The target was the bacterial RNA-binding protein KhpA: MKEFILFIVKHLVDNPDAVVVNEVDGERTVVYELRVGQGDMGKVIGKRGQTAKSIRTLLAAASAKTGKRAVLEILE

The starting nanobody, numbered sequentially like the target, was: EVQLLESGGGEVQPGGSLRLSCAASGFTVSTSVMSWYRQAPGKQREWVSTIYSDGSLDYAESVKGRFTISRDNAKNTLYLQMSSLRAEDTAVYYCAKLRGIIITADGPDPIDLYWGQGTLVTVKP

Predicted starting complex, target first:
Amino acid sequence: MKEFILFIVKHLVDNPDAVVVNEVDGERTVVYELRVGQGDMGKVIGKRGQTAKSIRTLLAAASAKTGKRAVLEILE
Amino acid sequence: EVQLLESGGGEVQPGGSLRLSCAASGFTVSTSVMSWYRQAPGKQREWVSTIYSDGSLDYAESVKGRFTISRDNAKNTLYLQMSSLRAEDTAVYYCAKLRGIIITADGPDPIDLYWGQGTLVTVKP
Repeated sequence: MKEFILFIVKHLVDNPDAVVVNEVDGERTVVYELRVGQGDMGKVIGKRGQTAKSIRTLLAAASAKTGKRAVLEILE
Repeated sequence: EVQLLESGGGEVQPGGSLRLSCAASGFTVSTSVMSWYRQAPGKQREWVSTIYSDGSLDYAESVKGRFTISRDNAKNTLYLQMSSLRAEDTAVYYCAKLRGIIITADGPDPIDLYWGQGTLVTVKP
């Protein structure tokens, strides 16, 4: 999942070298911490937030497989 | 560093018009998710309008048909054109830039924003 997020986001943004993804794996929650370069948040969010909606679907699938609550934190 | 500076507020009569500006520095408006919010005296800050990086627009129901959000990419500036103003539109108006978001499978998706200092709009009775 972490590598998939990294691959997708690097292809969406203007500064792929600034993209960092970390995974924080807890007992009931997995947090993916995504950092993007200044000005790239809008490219990750997409048209009317549609990219965020697709990410939500992926997080639901990851949660179903792992039995943990999957969360994506995105910060510039 | 991200900076947002609103201007264009003032006093108007009911039915009047104003254009608010938000001069941005430290980032590019055209690739950002930009919003206007407002806060009336004694009330919570409320969302007014958003422009997404692809240019799609969204408005609160209370302002649809009266307010228009726009941007000038050459000037790196966000605008809010307000028309048919009413007393209920009296508020401090804030420019905001999306800084962060937390996405979960089931929502809600909390957001974090950079804020300007605000510009006062007063619609006289």

Every structure and outcome below came from computation, not from measurement.

## Candidate 1: I102R

Binder I102, in CDR3, rested against target E73. Replacing it with arginine brought a large predicted gain, and this candidate became the current lead. R102 lay against target V71 and E73 and formed a salt bridge with E73. That charge pairing probably drove the gain, although other contacts shifted too, and binder D109 lost its salt bridge to target R56.

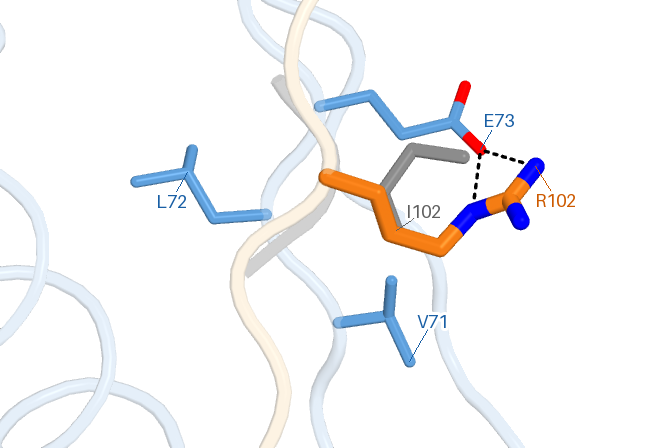
I102R beside target V71, L72 and E73, with the old side chain gray, the new one orange and the target residues blue. Each close-up shows one of several predicted models, with close polar atoms joined by dashes; the text follows the consensus of the predictions, so the two can differ.

## Candidate 2: R102T

Threonine replaced binder R102, which touched target V71 and paired with E73. The modelled interaction got weaker, so arginine stayed. T102 still touched E73, but a short, neutral side chain could not form the salt bridge, the likely reason for the loss.

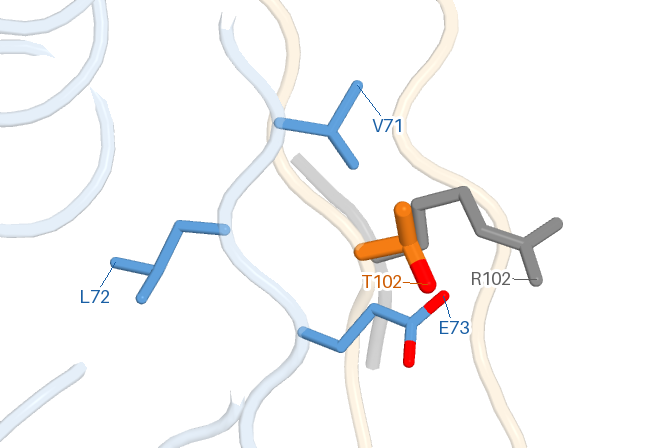
R102T beside target V71, L72 and E73.

## Candidate 3: V33Y

Binder V33, in CDR1, only grazed target G42 and I45. Tyrosine here was computed to be strongly unfavorable. The binder could not be placed reliably, so no new contacts could be read. The ring may have needed more room than the site offered.

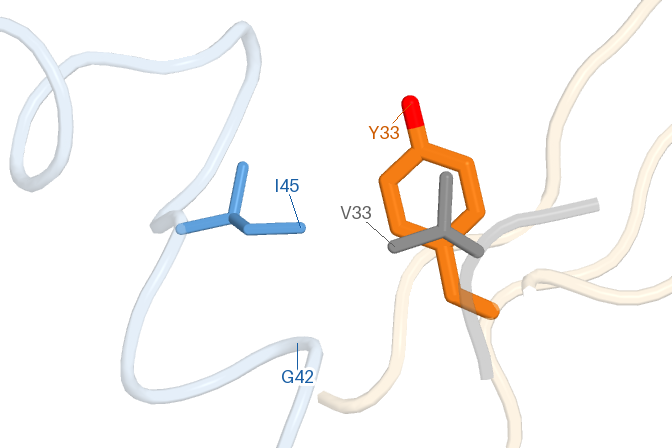
V33Y near target G42 and I45.

## Candidate 4: D54W/I101R

Binder D54, in CDR2, touched target K47. Binder I101 lay against target I45 and I74, sharing a backbone hydrogen bond with I74. Together the edits gave a large predicted loss and no dependable structure. Putting a charge among nonpolar side chains was a plausible cause, but the tryptophan could also have contributed.

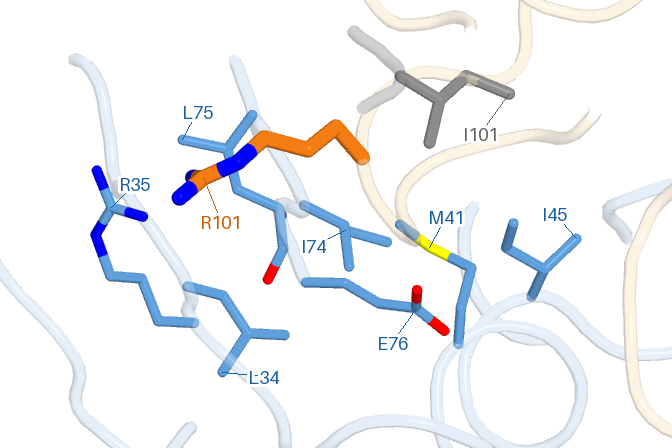
I101R laid onto the earlier design's pose, near target M41, I45 and I74.

## Candidate 5: P108I

Binder P108, in CDR3, had no consistent contact with the target. Isoleucine was predicted to stabilize the complex and joined R102 in the current lead. I108 settled against A52, K53 and R56 on a target helix, and the backbone of binder A105 gained a hydrogen bond to R56. Added nonpolar contact probably helped, and removing proline may also have let the loop adjust.

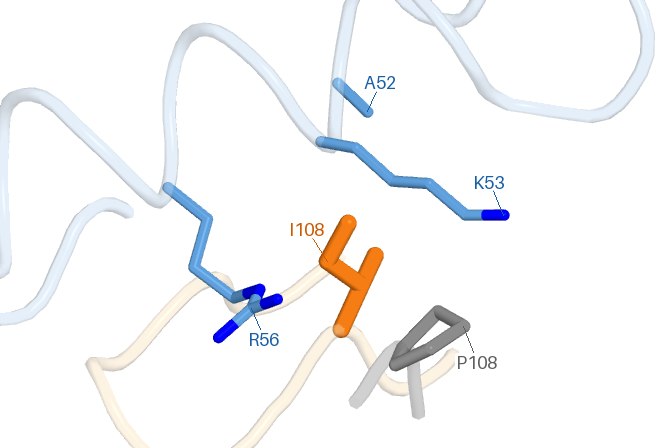
P108I beside target A52, K53 and R56.

## Candidate 6: T104R

Binder T104 touched target V71. With arginine in its place, predicted binding was essentially unchanged, and the edit was not kept. R104 also touched V71, but its charge apparently found no partner.

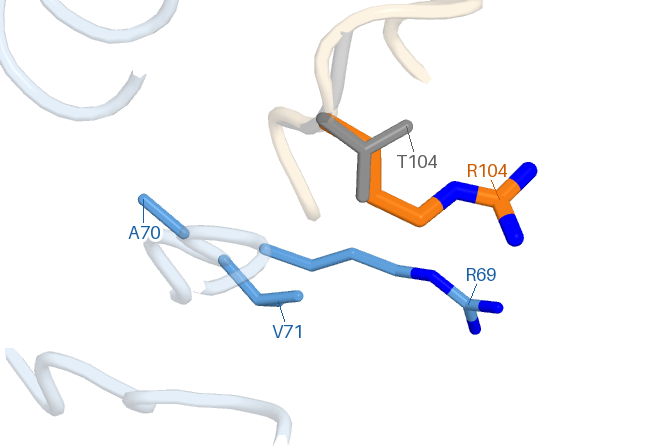
T104R beside target R69, A70 and V71.

## Candidate 7: R102N

Asparagine replaced binder R102, the neighbor of target V71 and salt-bridge partner of E73. Predicted binding was reduced. N102 made only glancing contact with target V71, L72 and E73, suggesting that polarity alone could not substitute for arginine's reach and charge.

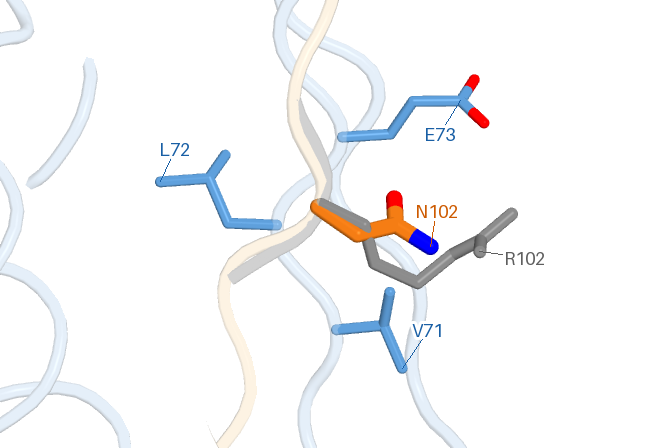
R102N beside target V71, L72 and E73.

## Candidate 8: K97R/I103W

Binder K97 formed a salt bridge with target E76, while binder I103 sat among target I55, R56, L59 and L72. The pair of edits was computed to be unfavorable. R97 preserved the salt bridge. W103 kept the backbone hydrogen bond to target L72 but traded R56 and L59 for T51, A52 and I74, and binder A105 lost its bond to R56. The bulky ring may have fitted poorly between helix and strand, though neither edit was tried alone.

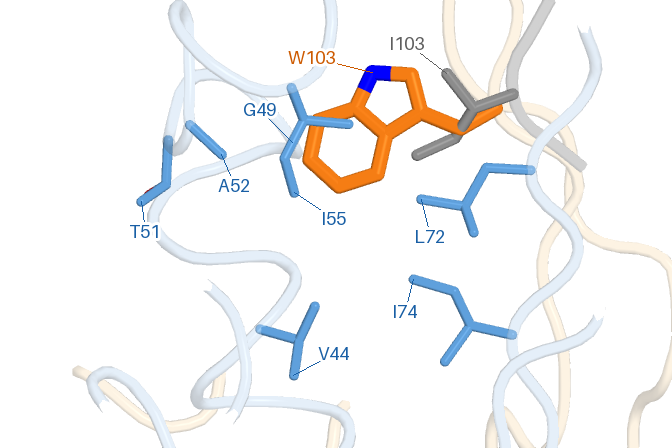
I103W among target T51, A52, I55, L72 and I74.

## Candidate 9: T31V/L57F

Binder T31, in CDR1, brushed target G39 and G42, and binder L57, in CDR2, hydrogen-bonded through its backbone to target R48. The modelled interaction got stronger, and both edits entered the current lead. V31 and F57 made the same contacts as their predecessors, so the contacts did not explain the gain, and neither edit could be given the credit.

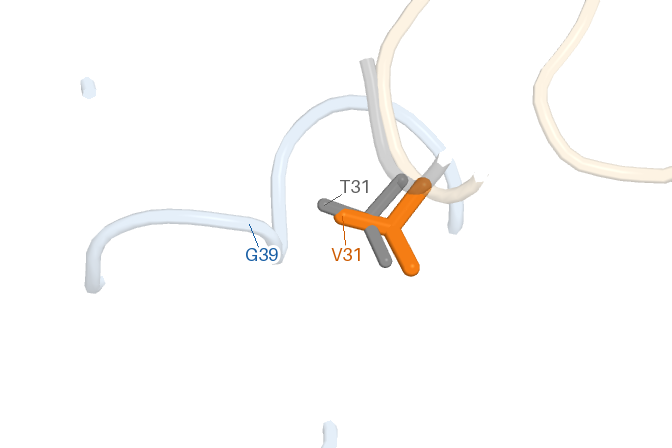
T31V near target G39.

## Candidate 10: R99I

Binder R99 shared a backbone hydrogen bond with target E76 and lay near the similarly charged target R35. Isoleucine was computed to be about neutral and was not adopted. I99 removed the like-charge pairing and kept the bond, suggesting that the backbone mattered more here than the side chain.

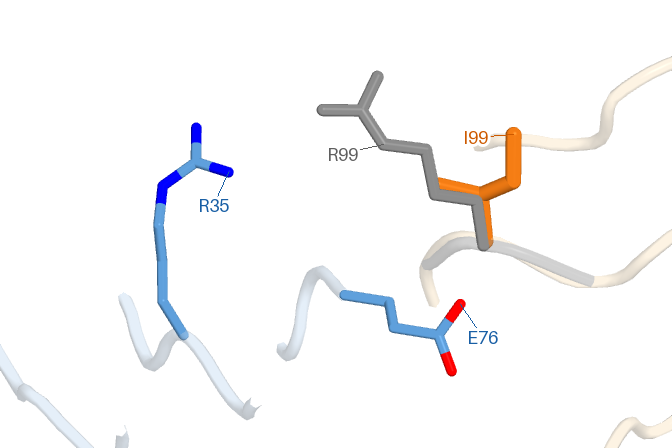
R99I near target R35 and E76.

## Candidate 11: R102F

Phenylalanine replaced binder R102, which lay across target V71 and E73. The result was a large predicted loss. F102 retained V71 but lost E73, salt bridge included. Like isoleucine, threonine and asparagine, it lacked the positive charge that this acidic neighbor seemed to favor.

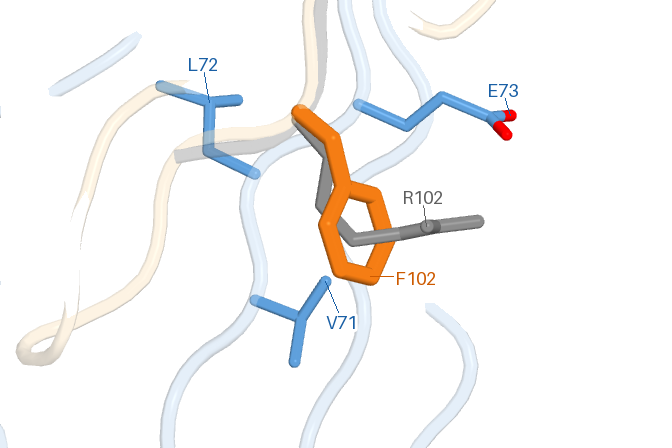
R102F beside target V71, L72 and E73.

## Candidate 12: T104E

In the current lead, binder T104 touched target R69 and V71. Glutamate left predicted binding about the same, so threonine stayed. E104 kept the V71 contact and added a salt bridge with R69. The cost of stripping water from the charges may have offset their attraction: a new salt bridge did not guarantee a gain.

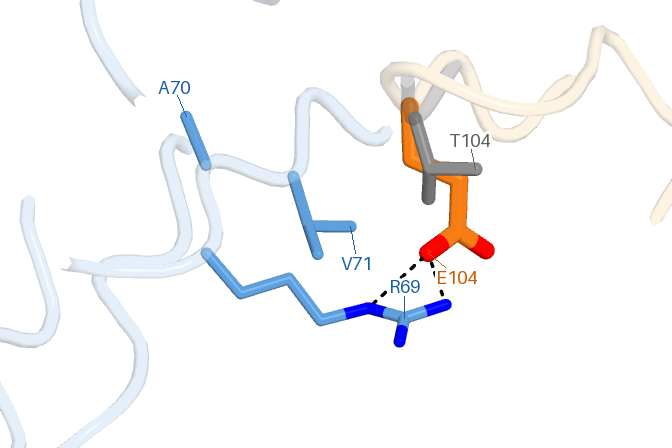
T104E beside target R69, A70 and V71.

## Candidate 13: F57Y

Binder F57 engaged target R48 through its backbone. Tyrosine made no appreciable difference to the modelled interaction and was not kept. Y57 held the same hydrogen bond, and its extra hydroxyl apparently had nothing on the target to reach.

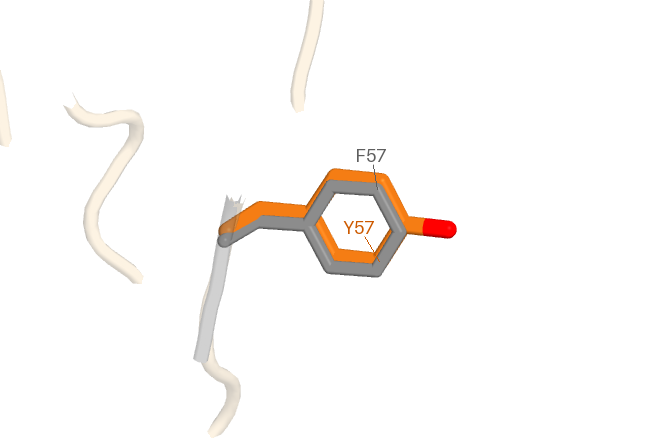
F57Y, with no target residue close enough to be drawn.

## Candidate 14: V33L

Binder V33 now rested against target I45. Leucine was predicted to destabilize the complex greatly. L33 still touched I45, but binder S53, S56 and L98 lost interactions with target G42, R48 and I45, respectively. The longer side chain probably pushed the surrounding surfaces apart.

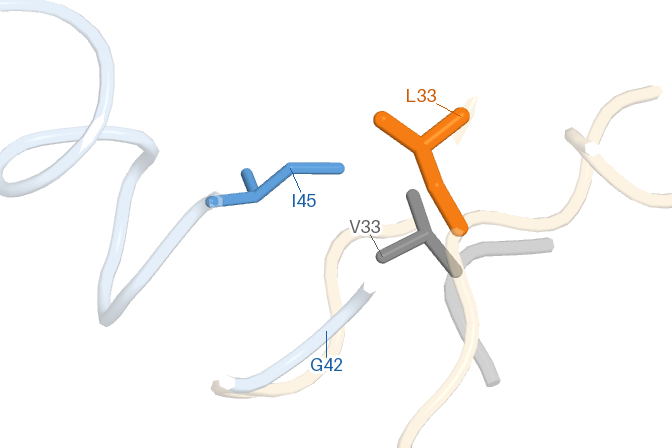
V33L near target G42 and I45.

## Candidate 15: V33I

Isoleucine, branched like valine but with an extra carbon, replaced binder V33 against target I45. Predicted binding was sharply reduced. I33 kept that contact, but binder S53 no longer rested on target G42, and binder F57 and D58 lost their hydrogen bond and salt bridge to target R48. Even this small addition appeared to disturb how CDR2 sat.

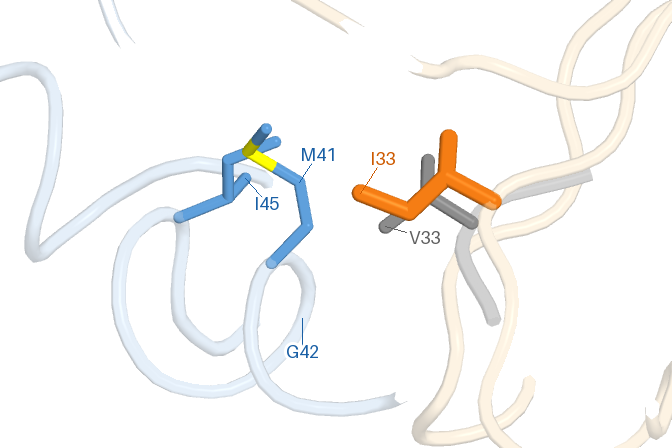
V33I near target M41, G42 and I45.

## Candidate 16: Y52W/I101W

Binder Y52 touched target I45 and R48, and binder I101 touched target I45 and I74. The two tryptophans were computed to be highly unfavorable. W52 kept both partners, while W101 held its backbone bond but moved its side-chain contact from target I74 to M41. Binder V33, S53 and S56 lost contacts. Crowding around target I45 was a likely cause, though it could not be assigned to either edit.

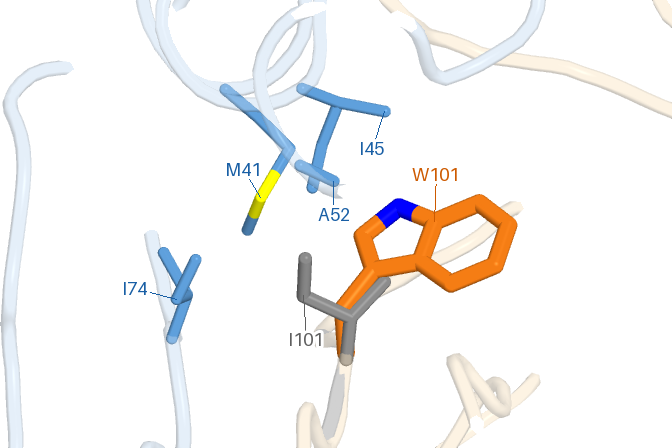
I101W among target M41, I45, A52 and I74.

## Candidate 17: V33Y

Tyrosine replaced binder V33 beside target I45, this time in a current lead that also carried V31, F57 and I108. The modelled interaction got much weaker. Y33 touched I45, but binder Y52 no longer did, and binder S53 and S56 lost interactions with target G42 and R48. Every larger residue tried at position 33 fared badly, which pointed to a tight limit on size.

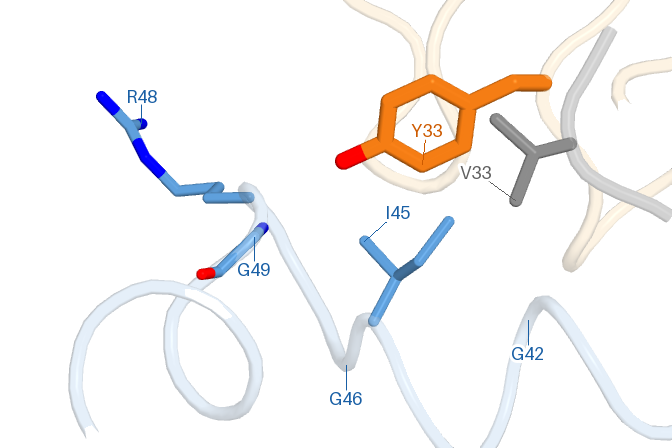
V33Y near target G42, I45, G46, R48 and G49.

## The final design and what the predictions favor

The best design was candidate 9, carrying T31V/L57F/I102R/P108I, a large predicted gain over the start: EVQLLESGGGEVQPGGSLRLSCAASGFTVSVSVMSWYRQAPGKQREWVSTIYSDGSFDYAESVKGRFTISRDNAKNTLYLQMSSLRAEDTAVYYCAKLRGIRITADGIDPIDLYWGQGTLVTVKP

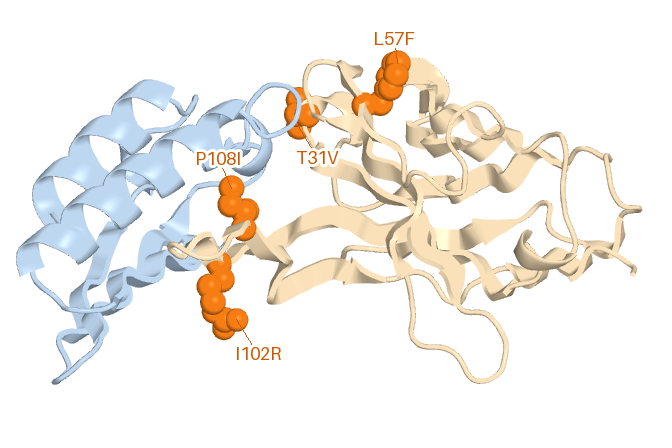
The whole final complex, with the target pale blue, the binder pale orange and the side chains that differ from the start as orange spheres.

The predictions favored a CDR3 running along the target's strand, with binder positions 99, 101 and 103 making backbone hydrogen bonds to target E76, I74 and L72. The clearest gain came from a long, positive side chain at binder 102, facing target E73. Isoleucines at binder 101, 103 and 108 covered nonpolar surface on the strand and helices, and binder K97 paired with target E76.

Outside CDR3, the predictions favored a small valine at binder 33 against target I45, with binder Y52, S53, S56, F57 and D58 engaging target G42, I45 and R48. Binder V31 and F57 were favored as a pair, while the edits tried at 99 and 104 changed little.

The predictions argued against enlarging binder 33 or removing the charge at 102. Less certainly, because the edits came in pairs, they also disfavored arginine at 101 and tryptophan at 52, 54, 101 or 103.